Designing a minibinder against a PD(D/E)XK endonuclease domain

The target is a PD(D/E)XK endonuclease domain-containing protein from Bacillales.

Target sequence: MVVAQALTTASIGRHSELLAQTALLANGWTVLESIVPAAFDIAVTKRGDNRICRCQVKTLIQRTKDGVDYYVLKGKKNSGEVYDKYDCDVFIGVTNNVVYLVENRCISEYWARVDEVAEKWTELPTTL

Starting binder sequence: HDDDDEDRELEELIRAVERDAYRAIRRVENSSINSDELRRQYELMLLALRLFRRAEEFFRSAGSSDAELGRSSLRAAIKFLRQAIERVLEALSQ

Predicted starting complex, target first:
Amino acid sequence: MVVAQALTTASIGRHSELLAQTALLANGWTVLESIVPAAFDIAVTKRGDNRICRCQVKTLIQRTKDGVDYYVLKGKKNSGEVYDKYDCDVFIGVTNNVVYLVENRCISEYWARVDEVAEKWTELPTTL
Amino acid sequence: HDDDDEDRELEELIRAVERDAYRAIRRVENSSINSDELRRQYELMLLALRLFRRAEEFFRSAGSSDAELGRSSLRAAIKFLRQAIERVLEALSQ
């Protein structure tokens, strides 16, 4: 049981990272990985821009509140601490093969109504 | 039954996109065209191929409970790689 559940959790994360990388490449970003563990999952840069953007990939959670469906991005580490500006610049939220960029505002949770998410967060298509 | 059909279809997609990618590589290597556009598209295709290999590795290592996750990410990588191949071929034709 524990081993199977741990593999499922890791697989969810790897799926999200693969989708995030696909979307970033499709939208003109160069994707960089750390050789050693870092506070962020992915670093990206774009042609014509000297800045590197540090990304934390998160699988979105769906919640229903008062009959309204939301996507929720958890901006907290397993320790309970909030991802701050020294940890990452943006979150990349993944759900149902859709990828969104969410600015790190140093809060514990980011909520978007499912029917309004495209107006609130930036969607990154996984295709050219 | 349904999973077996989906995996069979996916294996066919894997073989097809690999064949098309390597065919495109050979065409670029044999081409006298040396444009910035071809170079950019070729570099993108090679990155897409690398990503496809990672997604394939995940798909093949995924257990039965994670099979859909493996299929999902691999389908996305295949679709992206196909598009990247098309752009290389378009650049070769100009």

All structures and binding effects described here are predicted by computation, not measured in a laboratory.

1. Mutating Leu51 to Phe, in the binder's second helix, makes the modelled interaction much weaker. Leucine packs against the target's Gln21, Thr22 and Leu25. Phenylalanine loses Thr22, and the binder's Ser72 loses its hydrogen bond to the target's His15. The rigid ring probably fits this helical surface less well than a branched side chain. The starting design remains the baseline.

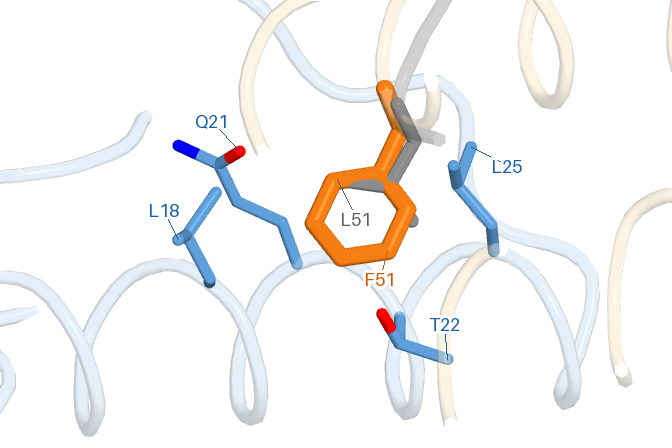
Leu51 to Phe near the target's Gln21, Thr22 and Leu25, with the old side chain in gray, the new one in orange and target residues in blue. Throughout, dashed lines are the polar contacts of just the one model drawn; the text follows the consensus of the predictions, so the two can differ.

2. Combining Arg54 to Tyr and Phe58 to Asn in helix 2 with Ser72 to Lys and Ala84 to Val in helix 3 is predicted to diminish binding sharply. In the baseline, Arg54 forms a salt bridge with the target's Glu33, Phe58 covers its Ser11, Arg14, His15 and Leu18, and Ser72 hydrogen-bonds to its His15 and Asn97. The variant has no reliable bound arrangement, and no single mutation can be blamed.

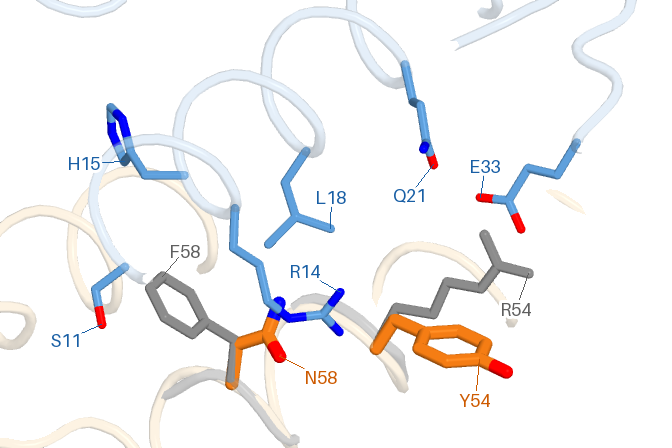
Phe58 to Asn and Arg54 to Tyr, laid onto the baseline pose near the target's Arg14, His15, Leu18 and Glu33.

3. A design with Arg54 to Met, Phe58 to Leu, Phe80 to Ala and Arg87 to Val is predicted to bind far worse. In the baseline's helix 3, Phe80 rests on the target's Thr22, Leu25, Ala26 and Leu128, and Arg87 also meets Leu128. Removing both aromatic rings may cost too much buried surface, but the variant's placement is too uncertain to tell.

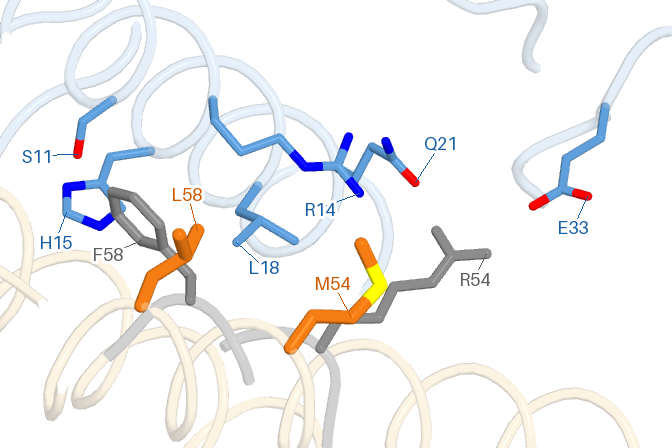
Phe58 to Leu and Arg54 to Met beside the target's Arg14, His15, Leu18 and Glu33.

4. With Leu47 to Gln, in helix 2, the modelled interaction gets much stronger. Glutamine keeps leucine's packing on the target's Leu25 and adds a hydrogen bond to the backbone of its Val31. A long side chain ending in an amide seems to suit this meeting of nonpolar surface and strand backbone. Elsewhere, the binder's Leu44 reaches Leu25, Arg50 pairs with the target's Glu33 and Ser61 bonds to its Arg14, although contacts with Leu18 and the Ser72 bond to His15 are lost. This design becomes the baseline.

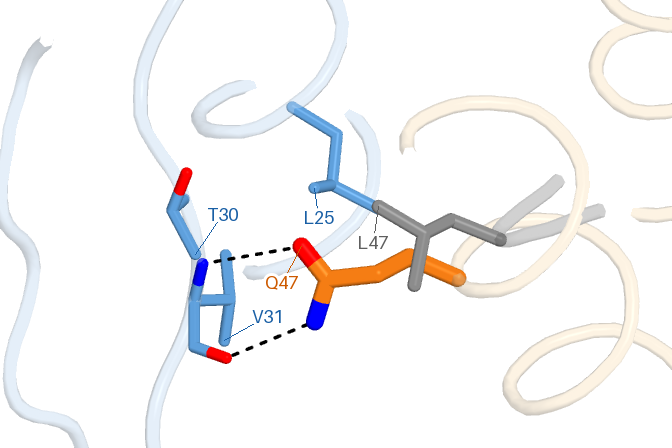
Leu47 to Gln with the target's Leu25, Thr30 and Val31.

5. On the new baseline, Leu51 to Phe is predicted to be strongly deleterious. The ring reaches the target's Val31 but again gives up Thr22, and the binder's Ser61 loses its bond to Arg14. The same result in two backgrounds suggests that shape matters more here than added hydrophobic bulk.

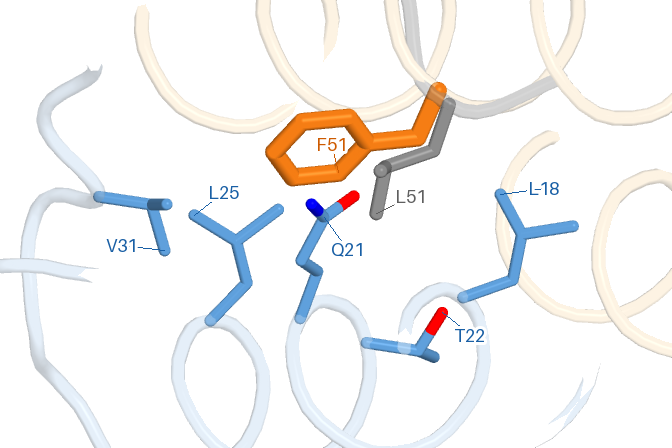
Leu51 to Phe among the target's Gln21, Thr22, Leu25 and Val31.

6. Phe80 to Val, in helix 3, weakens the modelled interaction. Valine still touches the target's Thr22 and Leu128 but falls short of Leu25 and Ala26. Some contacts form along helix 2, while the binder's Ser61 and Ser73 lose hydrogen bonds. This patch apparently needs a side chain large enough to span it.

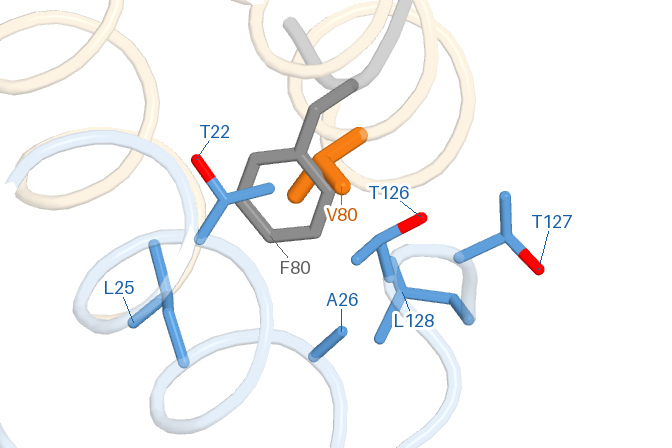
Phe80 to Val facing the target's Thr22, Leu25, Ala26 and Leu128.

7. Together, Leu51 to Phe, Ala55 to Asn, Phe58 to Ser and Arg87 to Lys are predicted to diminish binding greatly. The variant cannot be placed on the target with confidence. Phe51 is already unfavorable alone, and polar replacements for Phe58 and for Ala55, which grazes the target's Leu18, may add to the cost.

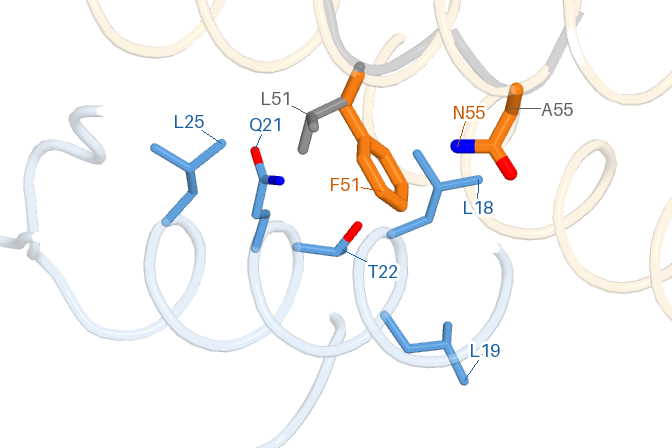
Leu51 to Phe and Ala55 to Asn, overlaid on the baseline pose near the target's Leu18, Thr22 and Leu25.

8. Arg54 to Tyr on its own is predicted to be neutral. The salt bridge to the target's Glu33 gives way to packing on its Arg14 and Leu18. The binder's Ala55 also settles onto Leu18, while Phe58 leaves His15. Gains and losses seem to balance, so the original salt bridge looks replaceable. The baseline keeps arginine.

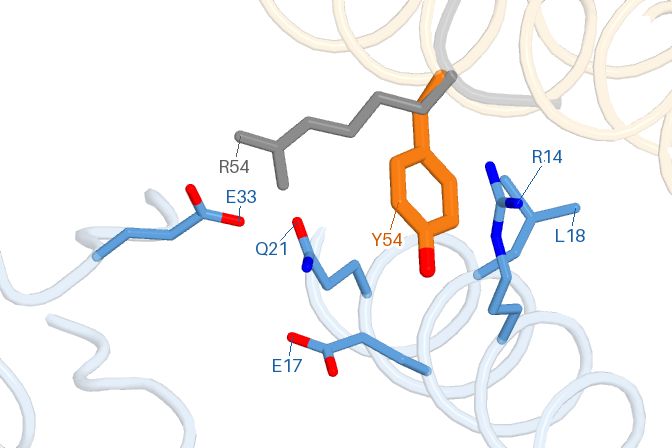
Arg54 to Tyr near the target's Arg14, Leu18 and Glu33.

9. The modelled interaction becomes far weaker with Ser65 to Val, in a loop, plus Leu69 to Ala, Ser73 to Gly and Arg87 to Asn in helix 3. Leu69 packs on the target's Ser11, Ile12 and His15, whereas alanine only brushes His15. Glycine cannot make Ser73's hydrogen bond to His15, Asn87 hardly reaches Leu128, and the binder's Gln47 loses its bond to Val31. Shorter side chains plausibly leave helix 3 poorly seated, though their separate effects are unknown.

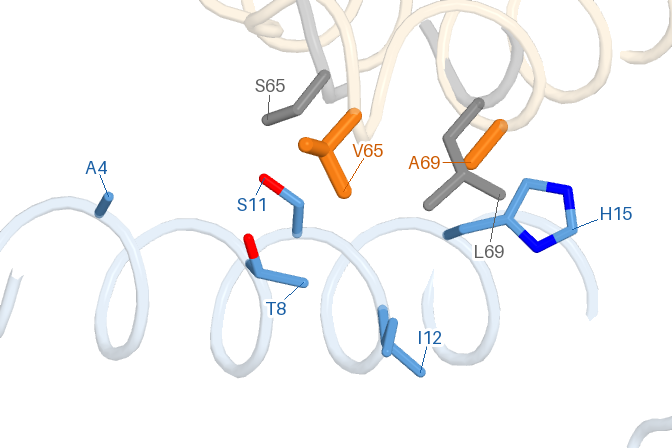
Leu69 to Ala and Ser65 to Val beside the target's Thr8, Ser11, Ile12 and His15.

10. Changing Glu43 to Ile, in helix 2, gives a design predicted to bind worse. Glutamate only skims the target's Arg47, and isoleucine makes no lasting contact, so the contacts explain little. Losing a negative charge near that arginine is one possible cause.

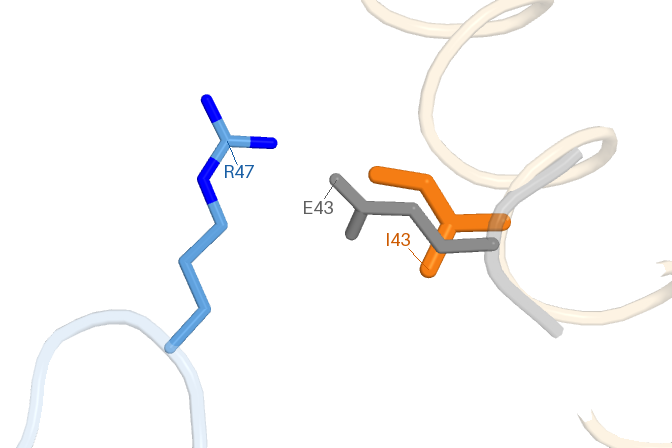
Glu43 to Ile near the target's Arg47.

11. Asp66 to His, in the loop before helix 3, is predicted to be deleterious. Aspartate packs on the target's Ser11 and hydrogen-bonds to it, while histidine packs on Thr8 and Ser11 without that bond. Contacts with His15 and Leu18 return elsewhere, but the binder's Gln47 and Ser61 lose their hydrogen bonds and Leu44 leaves Leu25. A compact hydrogen-bond acceptor may hold this end of the interface better.

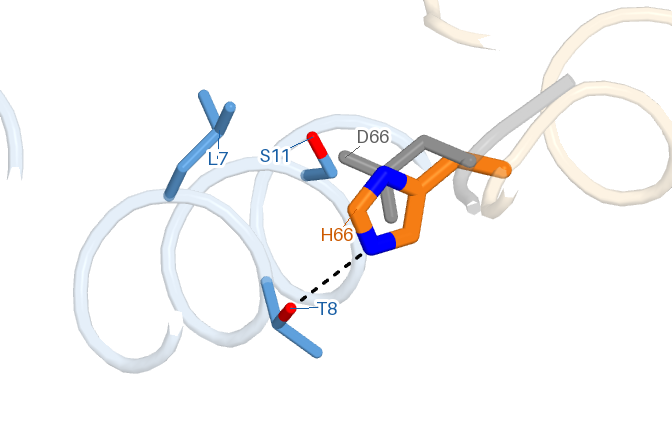
Asp66 to His with the target's Leu7, Thr8 and Ser11.

12. When the binder's Gln47 is mutated to Thr, the modelled interaction gets weaker. Threonine still packs on the target's Leu25 but makes no bond to the Val31 backbone, and the binder's Leu44 slips off Leu25. Considered alongside leucine, this suggests that the position needs both polarity and reach.

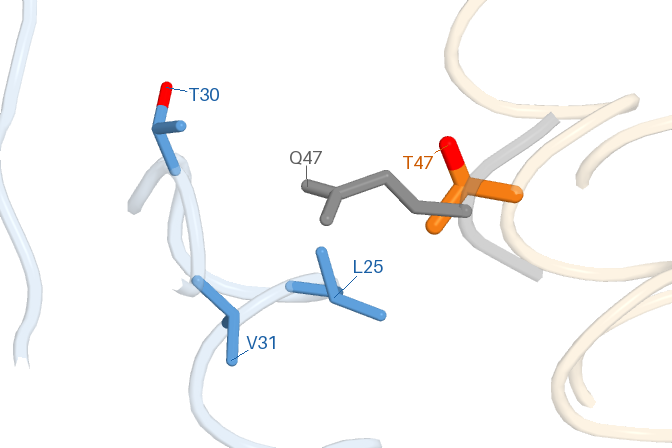
Gln47 to Thr beside the target's Leu25, Thr30 and Val31.

13. Arg40 to Leu, Leu44 to Met, Phe58 to Leu and Arg87 to Tyr are jointly predicted to be highly deleterious. The first removes a positive charge from helix 2 near the target's Arg47, while the others alter residues that pack on the target. No dependable pose emerges. Every design replacing Phe58 so far fares badly, but always with other mutations present.

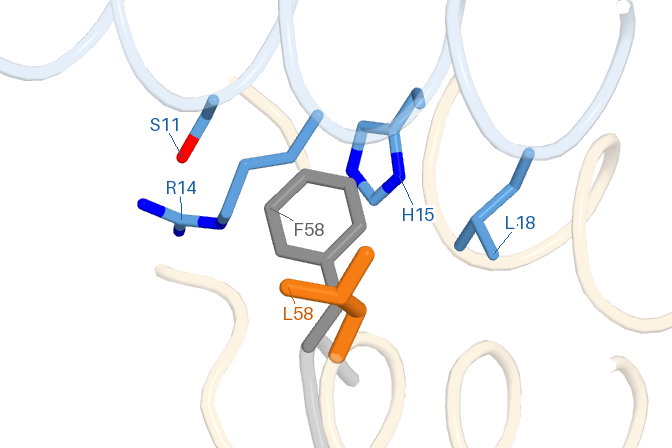
Phe58 to Leu against the target's Ser11, Arg14, His15 and Leu18.

14. The combination of Arg40 to Asp, Arg54 to Glu, Gly63 to Pro and Ser73 to Thr is predicted to boost binding. Asp40 turns a like-charge encounter with the target's Arg47 into a salt bridge. Glu54 pairs with the target's Arg14, where arginine paired with Glu33. Thr73 keeps the hydrogen bond to His15 and adds packing on Leu18, while Pro63, in the loop, only grazes Ser11. The binder's Phe58 regains Leu18, and Ser61 loses its bond to Arg14. Better charge matching is a plausible reason, although no mutation is isolated. All four enter the baseline.

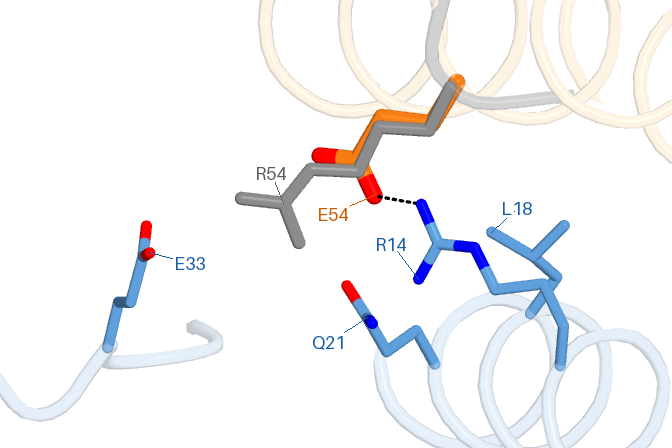
Arg54 to Glu with the target's Arg14, Leu18 and Glu33.

15. With Asp40 to Glu, Ala55 to Trp, Ser65 to Met and Phe80 to Tyr, the design is predicted to bind much worse. Glu40 keeps the salt bridge. Trp55 packs on the target's His15, Leu18 and Leu19 and bonds to Thr22, while Tyr80 leaves Thr22 and bonds to the Leu25 backbone. However, the binder shifts, pulling its Leu44 from the target's Leu128 and costing Asp66 contacts with Thr8 and Ser11. Added bulk may displace the helices, so new contacts need not mean a better fit.

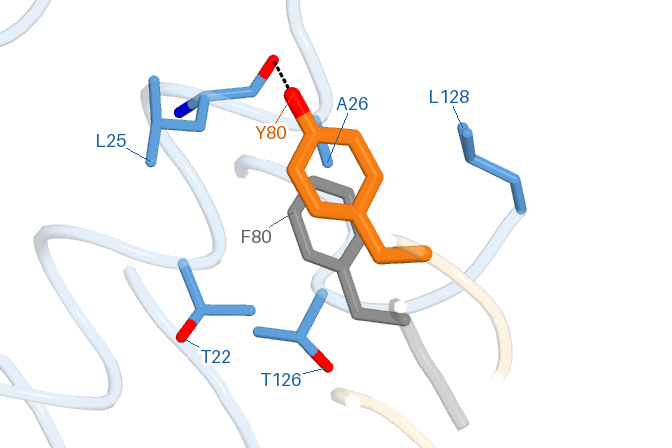
Phe80 to Tyr among the target's Thr22, Leu25, Ala26 and Leu128.

16. Ala84 to Thr, in helix 3, leaves the modelled interaction essentially unchanged. Both side chains make only glancing contact with the target's Leu128, so this position probably contributes little. Alanine stays in the baseline.

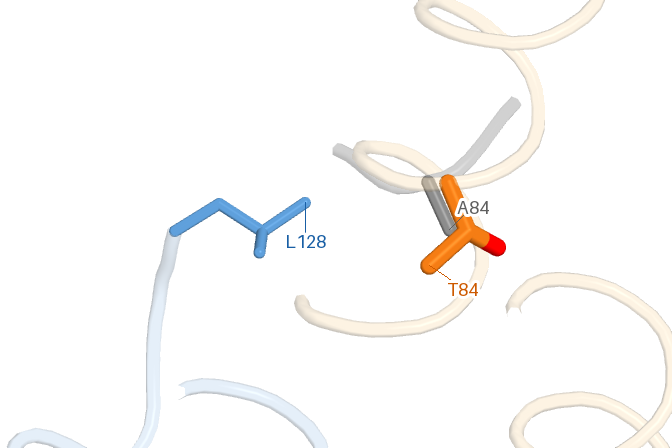
Ala84 to Thr next to the target's Leu128.

17. For Glu43 to Asp, the predicted effect is neutral. The shorter acid loses the faint contact with the target's Arg47 but keeps its charge. Since isoleucine also loses contact and is predicted to bind worse, charge or polarity may matter more here than touch. Glutamate stays.

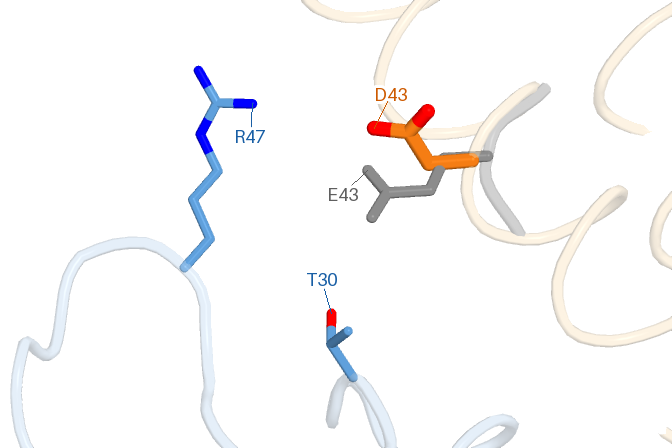
Glu43 to Asp near the target's Thr30 and Arg47.

The best design overall is design 14, which is predicted to bind far better than the start. It carries Arg40 to Asp, Leu47 to Gln, Arg54 to Glu, Gly63 to Pro and Ser73 to Thr.

Final binder sequence: HDDDDEDRELEELIRAVERDAYRAIRRVENSSINSDELRDQYELMLQALRLFREAEEFFRSAPSSDAELGRSTLRAAIKFLRQAIERVLEALSQ

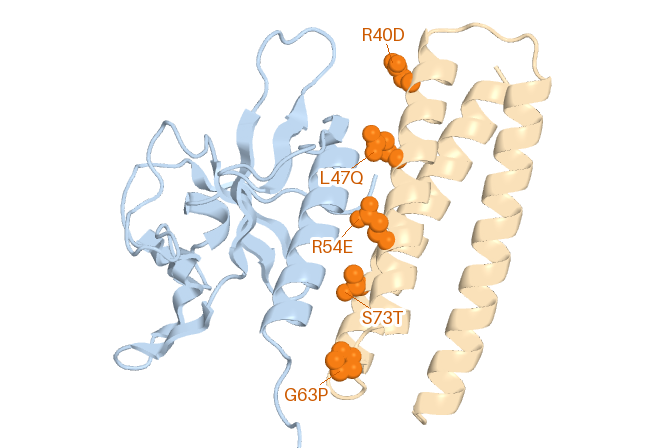
The final complex, with the target in pale blue, the binder in pale orange and side chains that differ from the start as orange spheres.

The predictions favor a binder with a closely fitted nonpolar center. Leu51 and Phe80 cover the target's Thr22 and Leu25, while Phe58 and Leu69 cover the region around its Ser11 and His15, though these last two are never mutated alone. The binder's Leu44, Lys79, Gln83 and Arg87 pack around the target's C-terminal Thr127 and Leu128.

Around this center, the predictions favor glutamine at binder position 47, although its bond to Val31 is absent from the final model and may not be the whole explanation. They also favor aspartate at 66, bonding to the target's Thr8 and Ser11, and an acid at 43. Acids at 40 and 54, facing the target's Arg47 and Arg14, and threonine at 73, bonding to its His15, are supported only as part of a group. The changes to avoid are phenylalanine at 51, a small side chain at 80, threonine at 47, histidine at 66, isoleucine at 43, and combinations that strip or crowd the packed center.